# A helical minibinder against a Helarchaeota thioredoxin family protein

The starting design was a 65-residue minibinder that laid two helices and their connecting loop against a thioredoxin family protein from a Candidatus Helarchaeota archaeon. Every structure and outcome described here was computed, and none was measured.

Target sequence: MSKGEQEVDEELERIRKKKLQQLKYEVTHPKEDKPKFDTGGKVYWLSVLNFWELVRKYTKVVIECYADWCRPCKALEPILMKLASMHREILFAKLDIDKSAVIADQFQVQGVPTILFFRNGSLVDRQSGAIPIKTIEAHIRKFLG

Starting design: GLEDLSEEELERLEEKVLRSMRFFEEYMSSGASRSLSRRRRRRLYRRMMRAFLRMLRAIRRARRQ

On the binder's first helix, F23, F24 and Y27 gathered around target W52, V17 and S20 met target L49, and R19 and E26 formed salt bridges with target E53 and R56. In the loop, A32 and L36 reached target S122 and Q106. The second helix contributed L44, M48 and M55, along with a salt bridge from R47 to target D105.

## The first helix at target W52, E53 and R56

Trial 1 changed F to L at position 23 and scored far below the starting design, the initial running best. The phenylalanine had lain against target W52, E53 and R56, whereas the variant could not be placed reliably. Leucine is also hydrophobic, but probably could not replace the broad, flat ring.

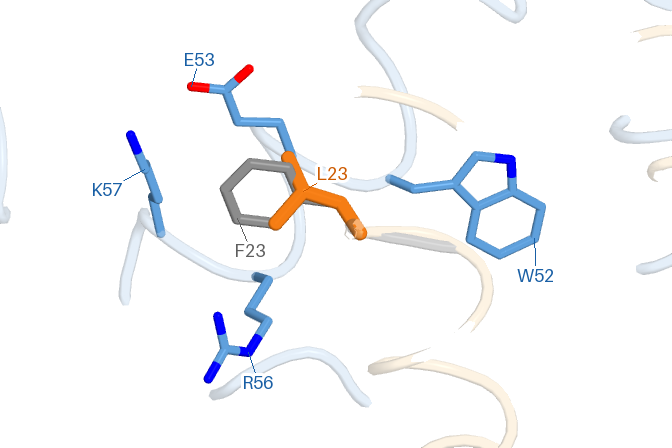
F to L at position 23 beside target W52, E53 and R56, with the old side chain gray, the new one orange and target residues blue. Throughout, dashed lines are the polar contacts of just the one model drawn; only those that persist from model to model count as bonds in the text.

Trial 2 combined F to P at position 23 with F to L at position 24, and ranked far worse. Both rings that had met target W52 were gone, and no dependable complex emerged. Proline also tends to disrupt helices, but the mutations could not be judged separately.

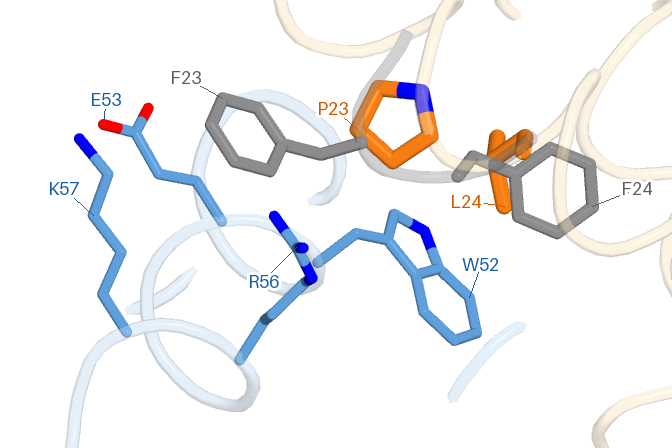
F to P at position 23 and F to L at position 24, near target W52, E53 and R56.

With F to V at position 23, trial 3 sent computed binding sharply down. The binder's placement was again uncertain; short, branched valine presumably could not span target W52, E53 and R56.

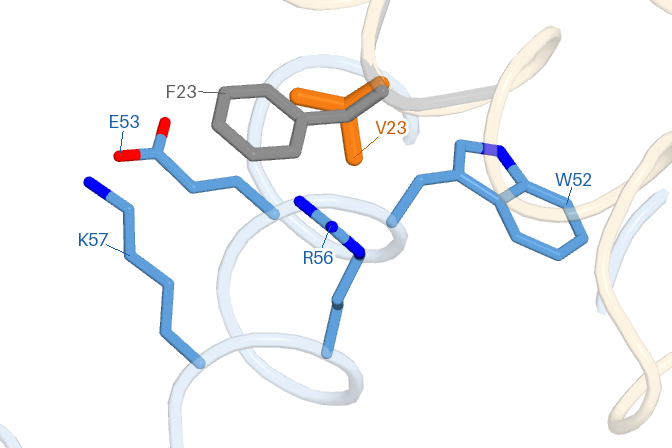
F to V at position 23, near target W52, E53 and R56.

Trial 4, F to K at position 23, was predicted to be very harmful. Lysine might have paired with target E53, but also brought positive charge toward target R56, and no credible arrangement resulted. Together, these substitutions suggested a need for the aromatic ring, so F23 stayed.

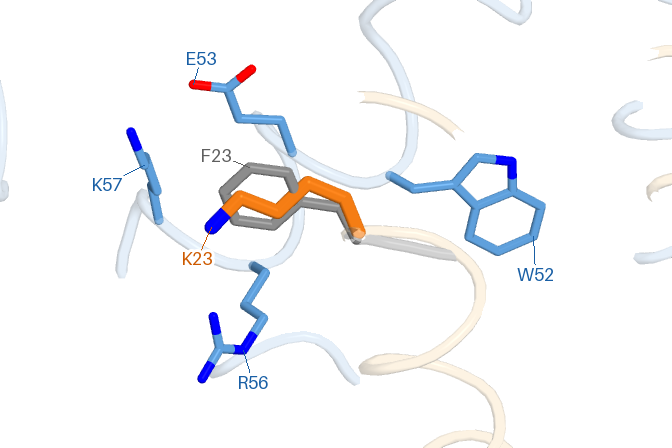
F to K at position 23, near target W52, E53 and R56.

## The loop and the flanking helix positions

Trial 5 paired E to R at position 26 with L to E at position 36, and scored below the running best. Charge reversal removed the salt bridge to target R56, while the new glutamate only grazed target Q106, where leucine had rested. Either loss could have mattered.

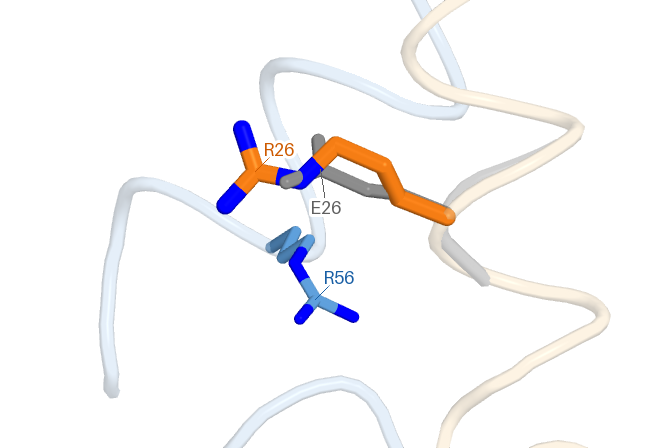
E to R at position 26, with target R56.

R to I at position 43 was predicted to be harmless in trial 6, but was not kept. Neither side chain on the second helix made lasting contact with the target. Binder M48 lost touch with target V48 at no evident cost.

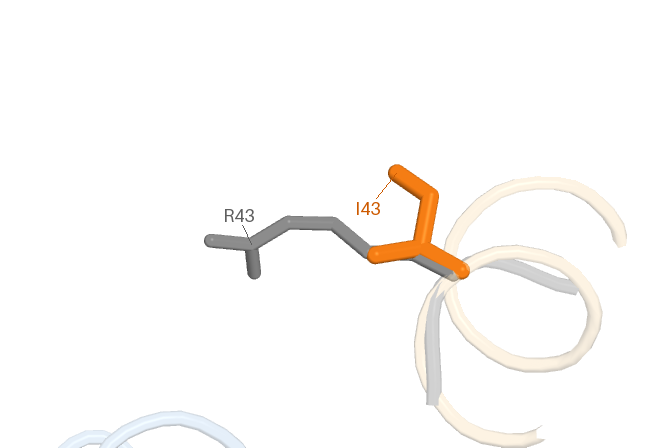
R to I at position 43, with no target residue close enough to draw.

In trial 7, Y to W at position 27 raised computed binding and gave a new running best. Tyrosine had met only target W52. Tryptophan retained that contact, reached target F107 and hydrogen-bonded to the backbone of target G121. The binder resettled, with its A32 gaining target G121 and its M48 leaving target V48. The larger ring and its NH donor apparently suited an aromatic patch bordered by accessible backbone.

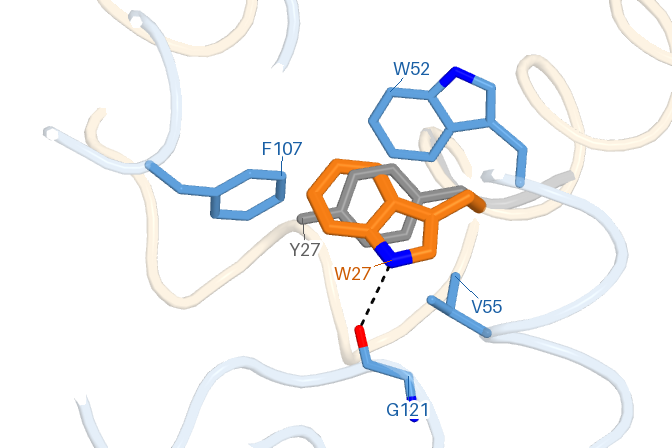
Y to W at position 27, among target W52, V55, F107 and G121.

Trial 8, R to I at position 40, ranked level with the running best and was set aside. Arginine on the second helix had only brushed target Q106 and Q108, and isoleucine found no steady partner. Although the binder moved, those glancing contacts seemed dispensable.

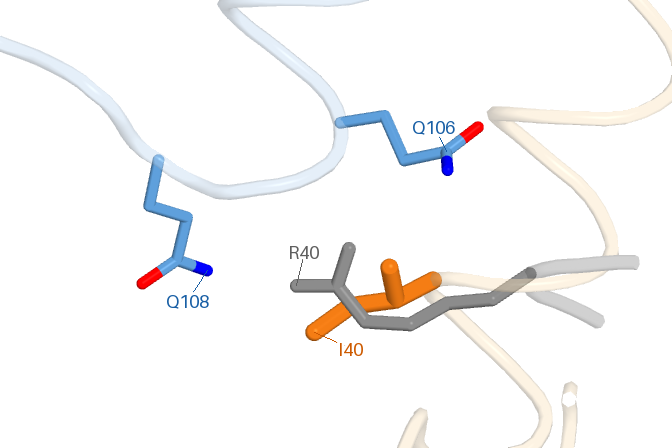
R to I at position 40, near target Q106 and Q108.

## The faces toward target L49, W52 and S122

Trial 9 changed S to L at position 20 and ranked far worse. The first-helix serine had nestled against target L49, and with leucine no trustworthy complex formed. The helix probably approached too closely here to admit a bulky side chain.

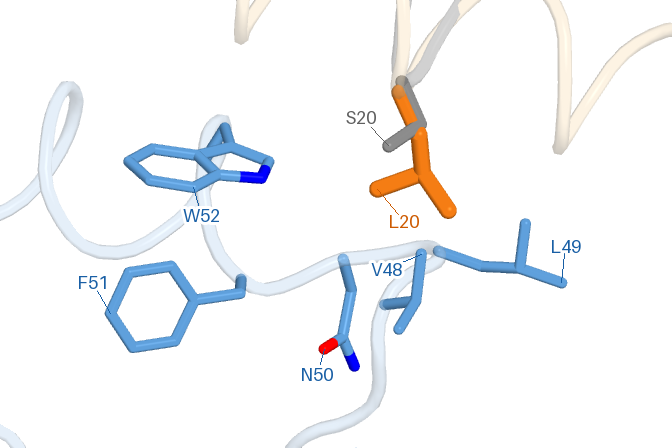
S to L at position 20, beside target V48, L49 and W52.

A to V at position 32 lowered computed binding in trial 10. Both loop residues touched target G121 and S122, but the binder shifted, its M48 regaining target V48 and its L53 losing a contact with target L12. The contacts offered no clear explanation, though branched valine may have fitted the loop less comfortably.

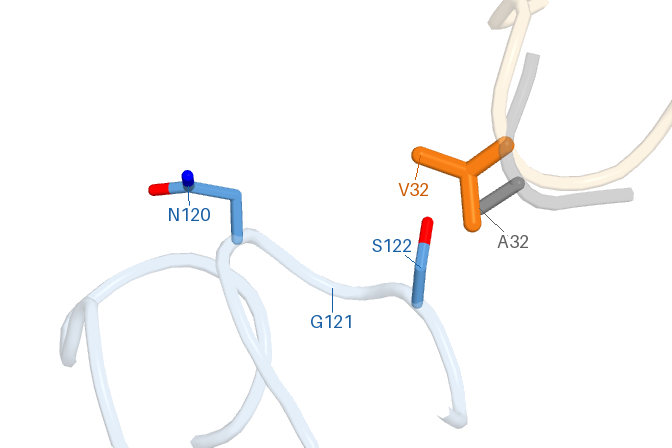
A to V at position 32, beside target N120, G121 and S122.

Trial 11 joined F to G at position 24 with R to T at position 50, and scored far below the running best. Binder F24 had leaned on target W52, while R50 had merely skimmed target L12; the variant had no reliable placement. Replacing a ring with helix-weakening glycine seemed the likelier cause, but neither mutation was tested alone.

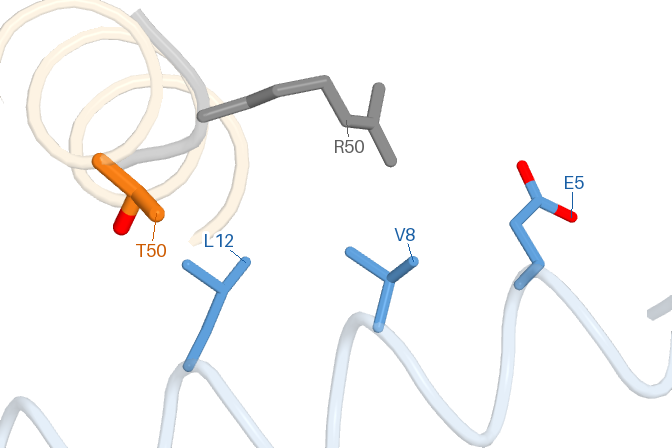
R to T at position 50, near target E5, V8 and L12.

Computed binding held steady in trial 12, with E to V at position 25, which was not retained. Neither residue on the first helix consistently touched the target. The binder shifted and its L53 again left target L12, suggesting that this contact mattered little.

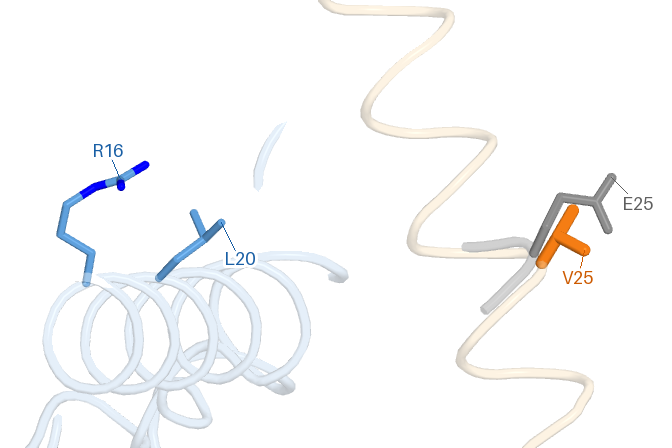
E to V at position 25, near target R16 and L20.

Trial 13, S to A at position 20, was predicted to be harmful. Alanine still met target L49, but the binder moved and its R19 came near the likewise positive target K57. Repulsion or the missing hydroxyl might have contributed, though the contacts did not settle the cause.

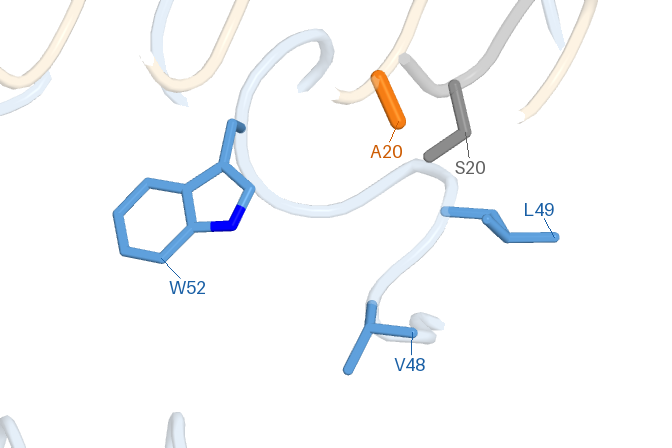
S to A at position 20, beside target V48, L49 and W52.

## The Q106 face and the margins of the interface

Trial 14 changed L to F at position 44, scored above the running best and replaced it. On the second helix, leucine had touched target W52 and Q106; phenylalanine extended to target V102 as well, probably filling the space between them more fully. The binder adjusted, again bringing its R19 near target K57, so that proximity did not preclude a gain.

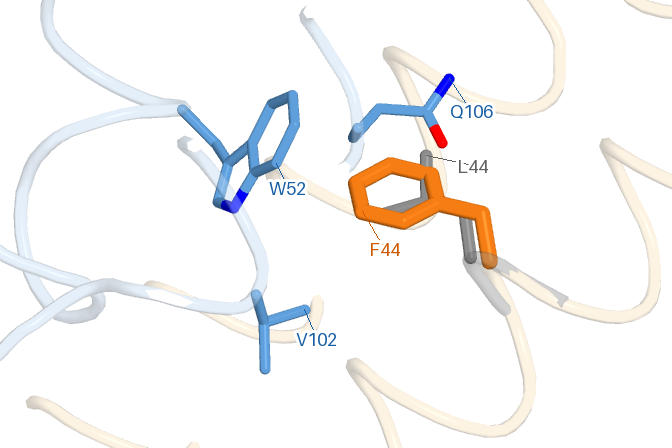
L to F at position 44, among target W52, V102 and Q106.

E to L at position 15 ranked about the same in trial 15 and was left behind. Leucine on the first helix reached target Q22, where glutamate had lacked a regular partner, but this peripheral contact brought no evident benefit.

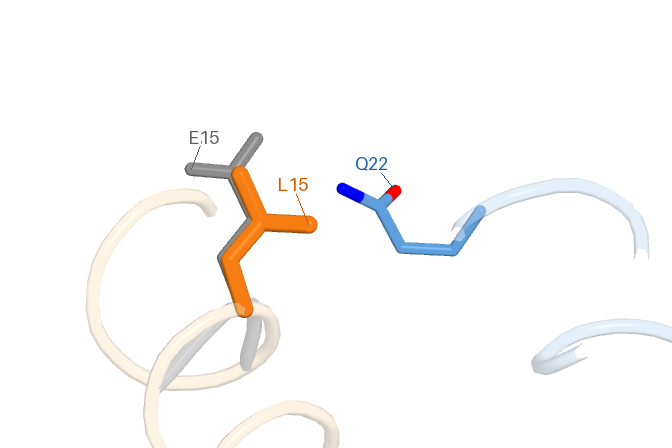
E to L at position 15, beside target Q22.

Trial 16 combined L to F at position 36 with R to S at position 40, and was predicted to be helpful; both entered the running best. The loop's new ring kept target Q106 and added target F107. Serine replaced arginine's fleeting contacts with a hydrogen bond to target Q106. Aromatic packing and a short polar partner both plausibly suited this surface, but their contributions were not separated.

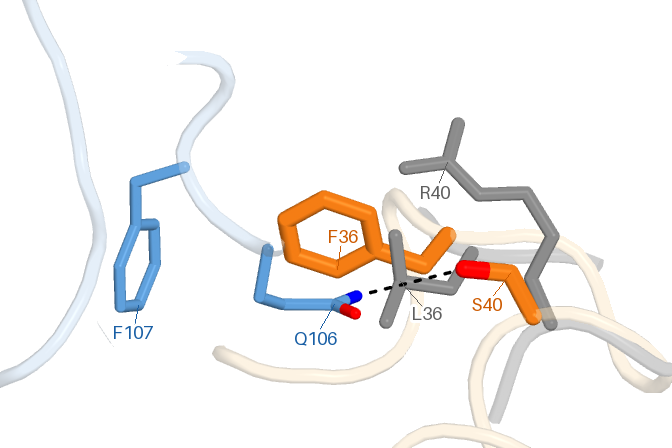
L to F at position 36 and R to S at position 40, beside target Q106 and F107.

Trial 17, L to R at position 53, scored on a par with the running best and was not adopted. Neither residue at this second-helix position held a persistent target contact, which probably explained the tolerance for charge.

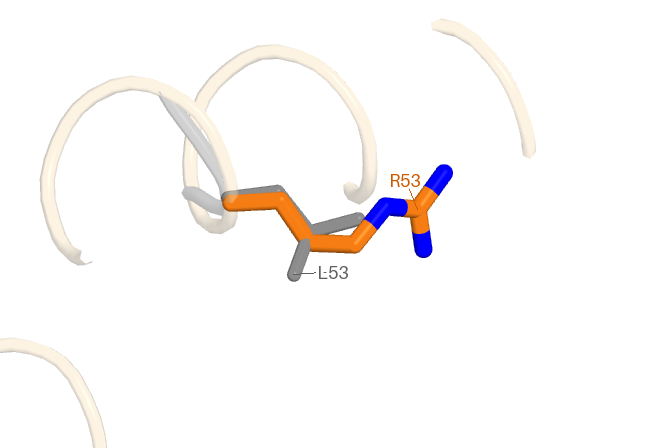
L to R at position 53, with no target residue close enough to draw.

Trial 18 revisited S to A at position 20, now predicted to be harmless, though serine was retained. Alanine kept target L49 but lost the hydrogen bond that serine made to the backbone of target V48 in this design. Binder R19 also lost its packing against target E53, and binder M48 against target W52. The mutations adopted since trial 13 may have made the interface more forgiving.

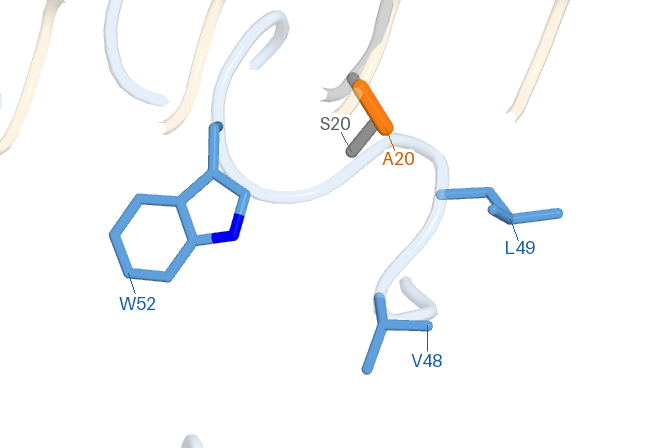
S to A at position 20, with target V48, L49 and W52.

## The whole interface

The best design came from trial 16 and carried Y to W at position 27, L to F at 36, R to S at 40 and L to F at 44. It ranked far better than the start, and its interface was predicted with confidence.

Final design: GLEDLSEEELERLEEKVLRSMRFFEEWMSSGASRSFSRRSRRRFYRRMMRAFLRMLRAIRRARRQ

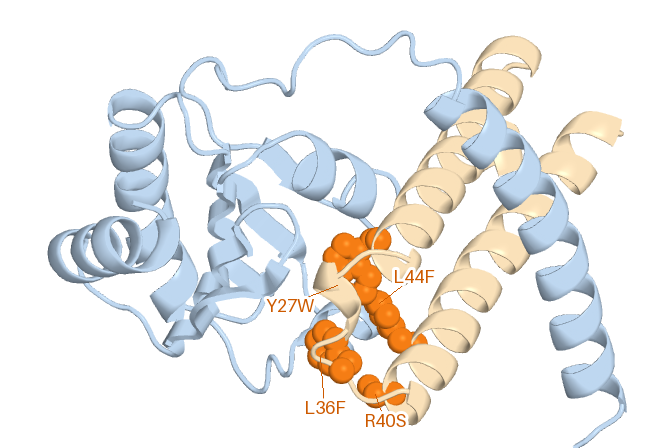
The final complex, with the target pale blue, the binder pale orange and side chains that differ from the start as orange spheres.

The predictions favored aromatic side chains around target W52 and F107: binder F23, W27 with its backbone hydrogen bond, and F44. Binder F24, F36 and S40 also belonged to the favored interface, although their evidence came from paired mutations. The salt bridges from binder R19, E26 and R47 persisted without being tested individually, and mutations at marginal positions 15, 25, 43 and 53 changed little.

Small residues were preferred where the binder lay close, with alanine at position 32 and serine the safest choice at 20. The predictions argued against bulk at those positions, against nonaromatic replacements for binder F23, and against giving up the acid at 26 and the hydrophobic residue at 36 together.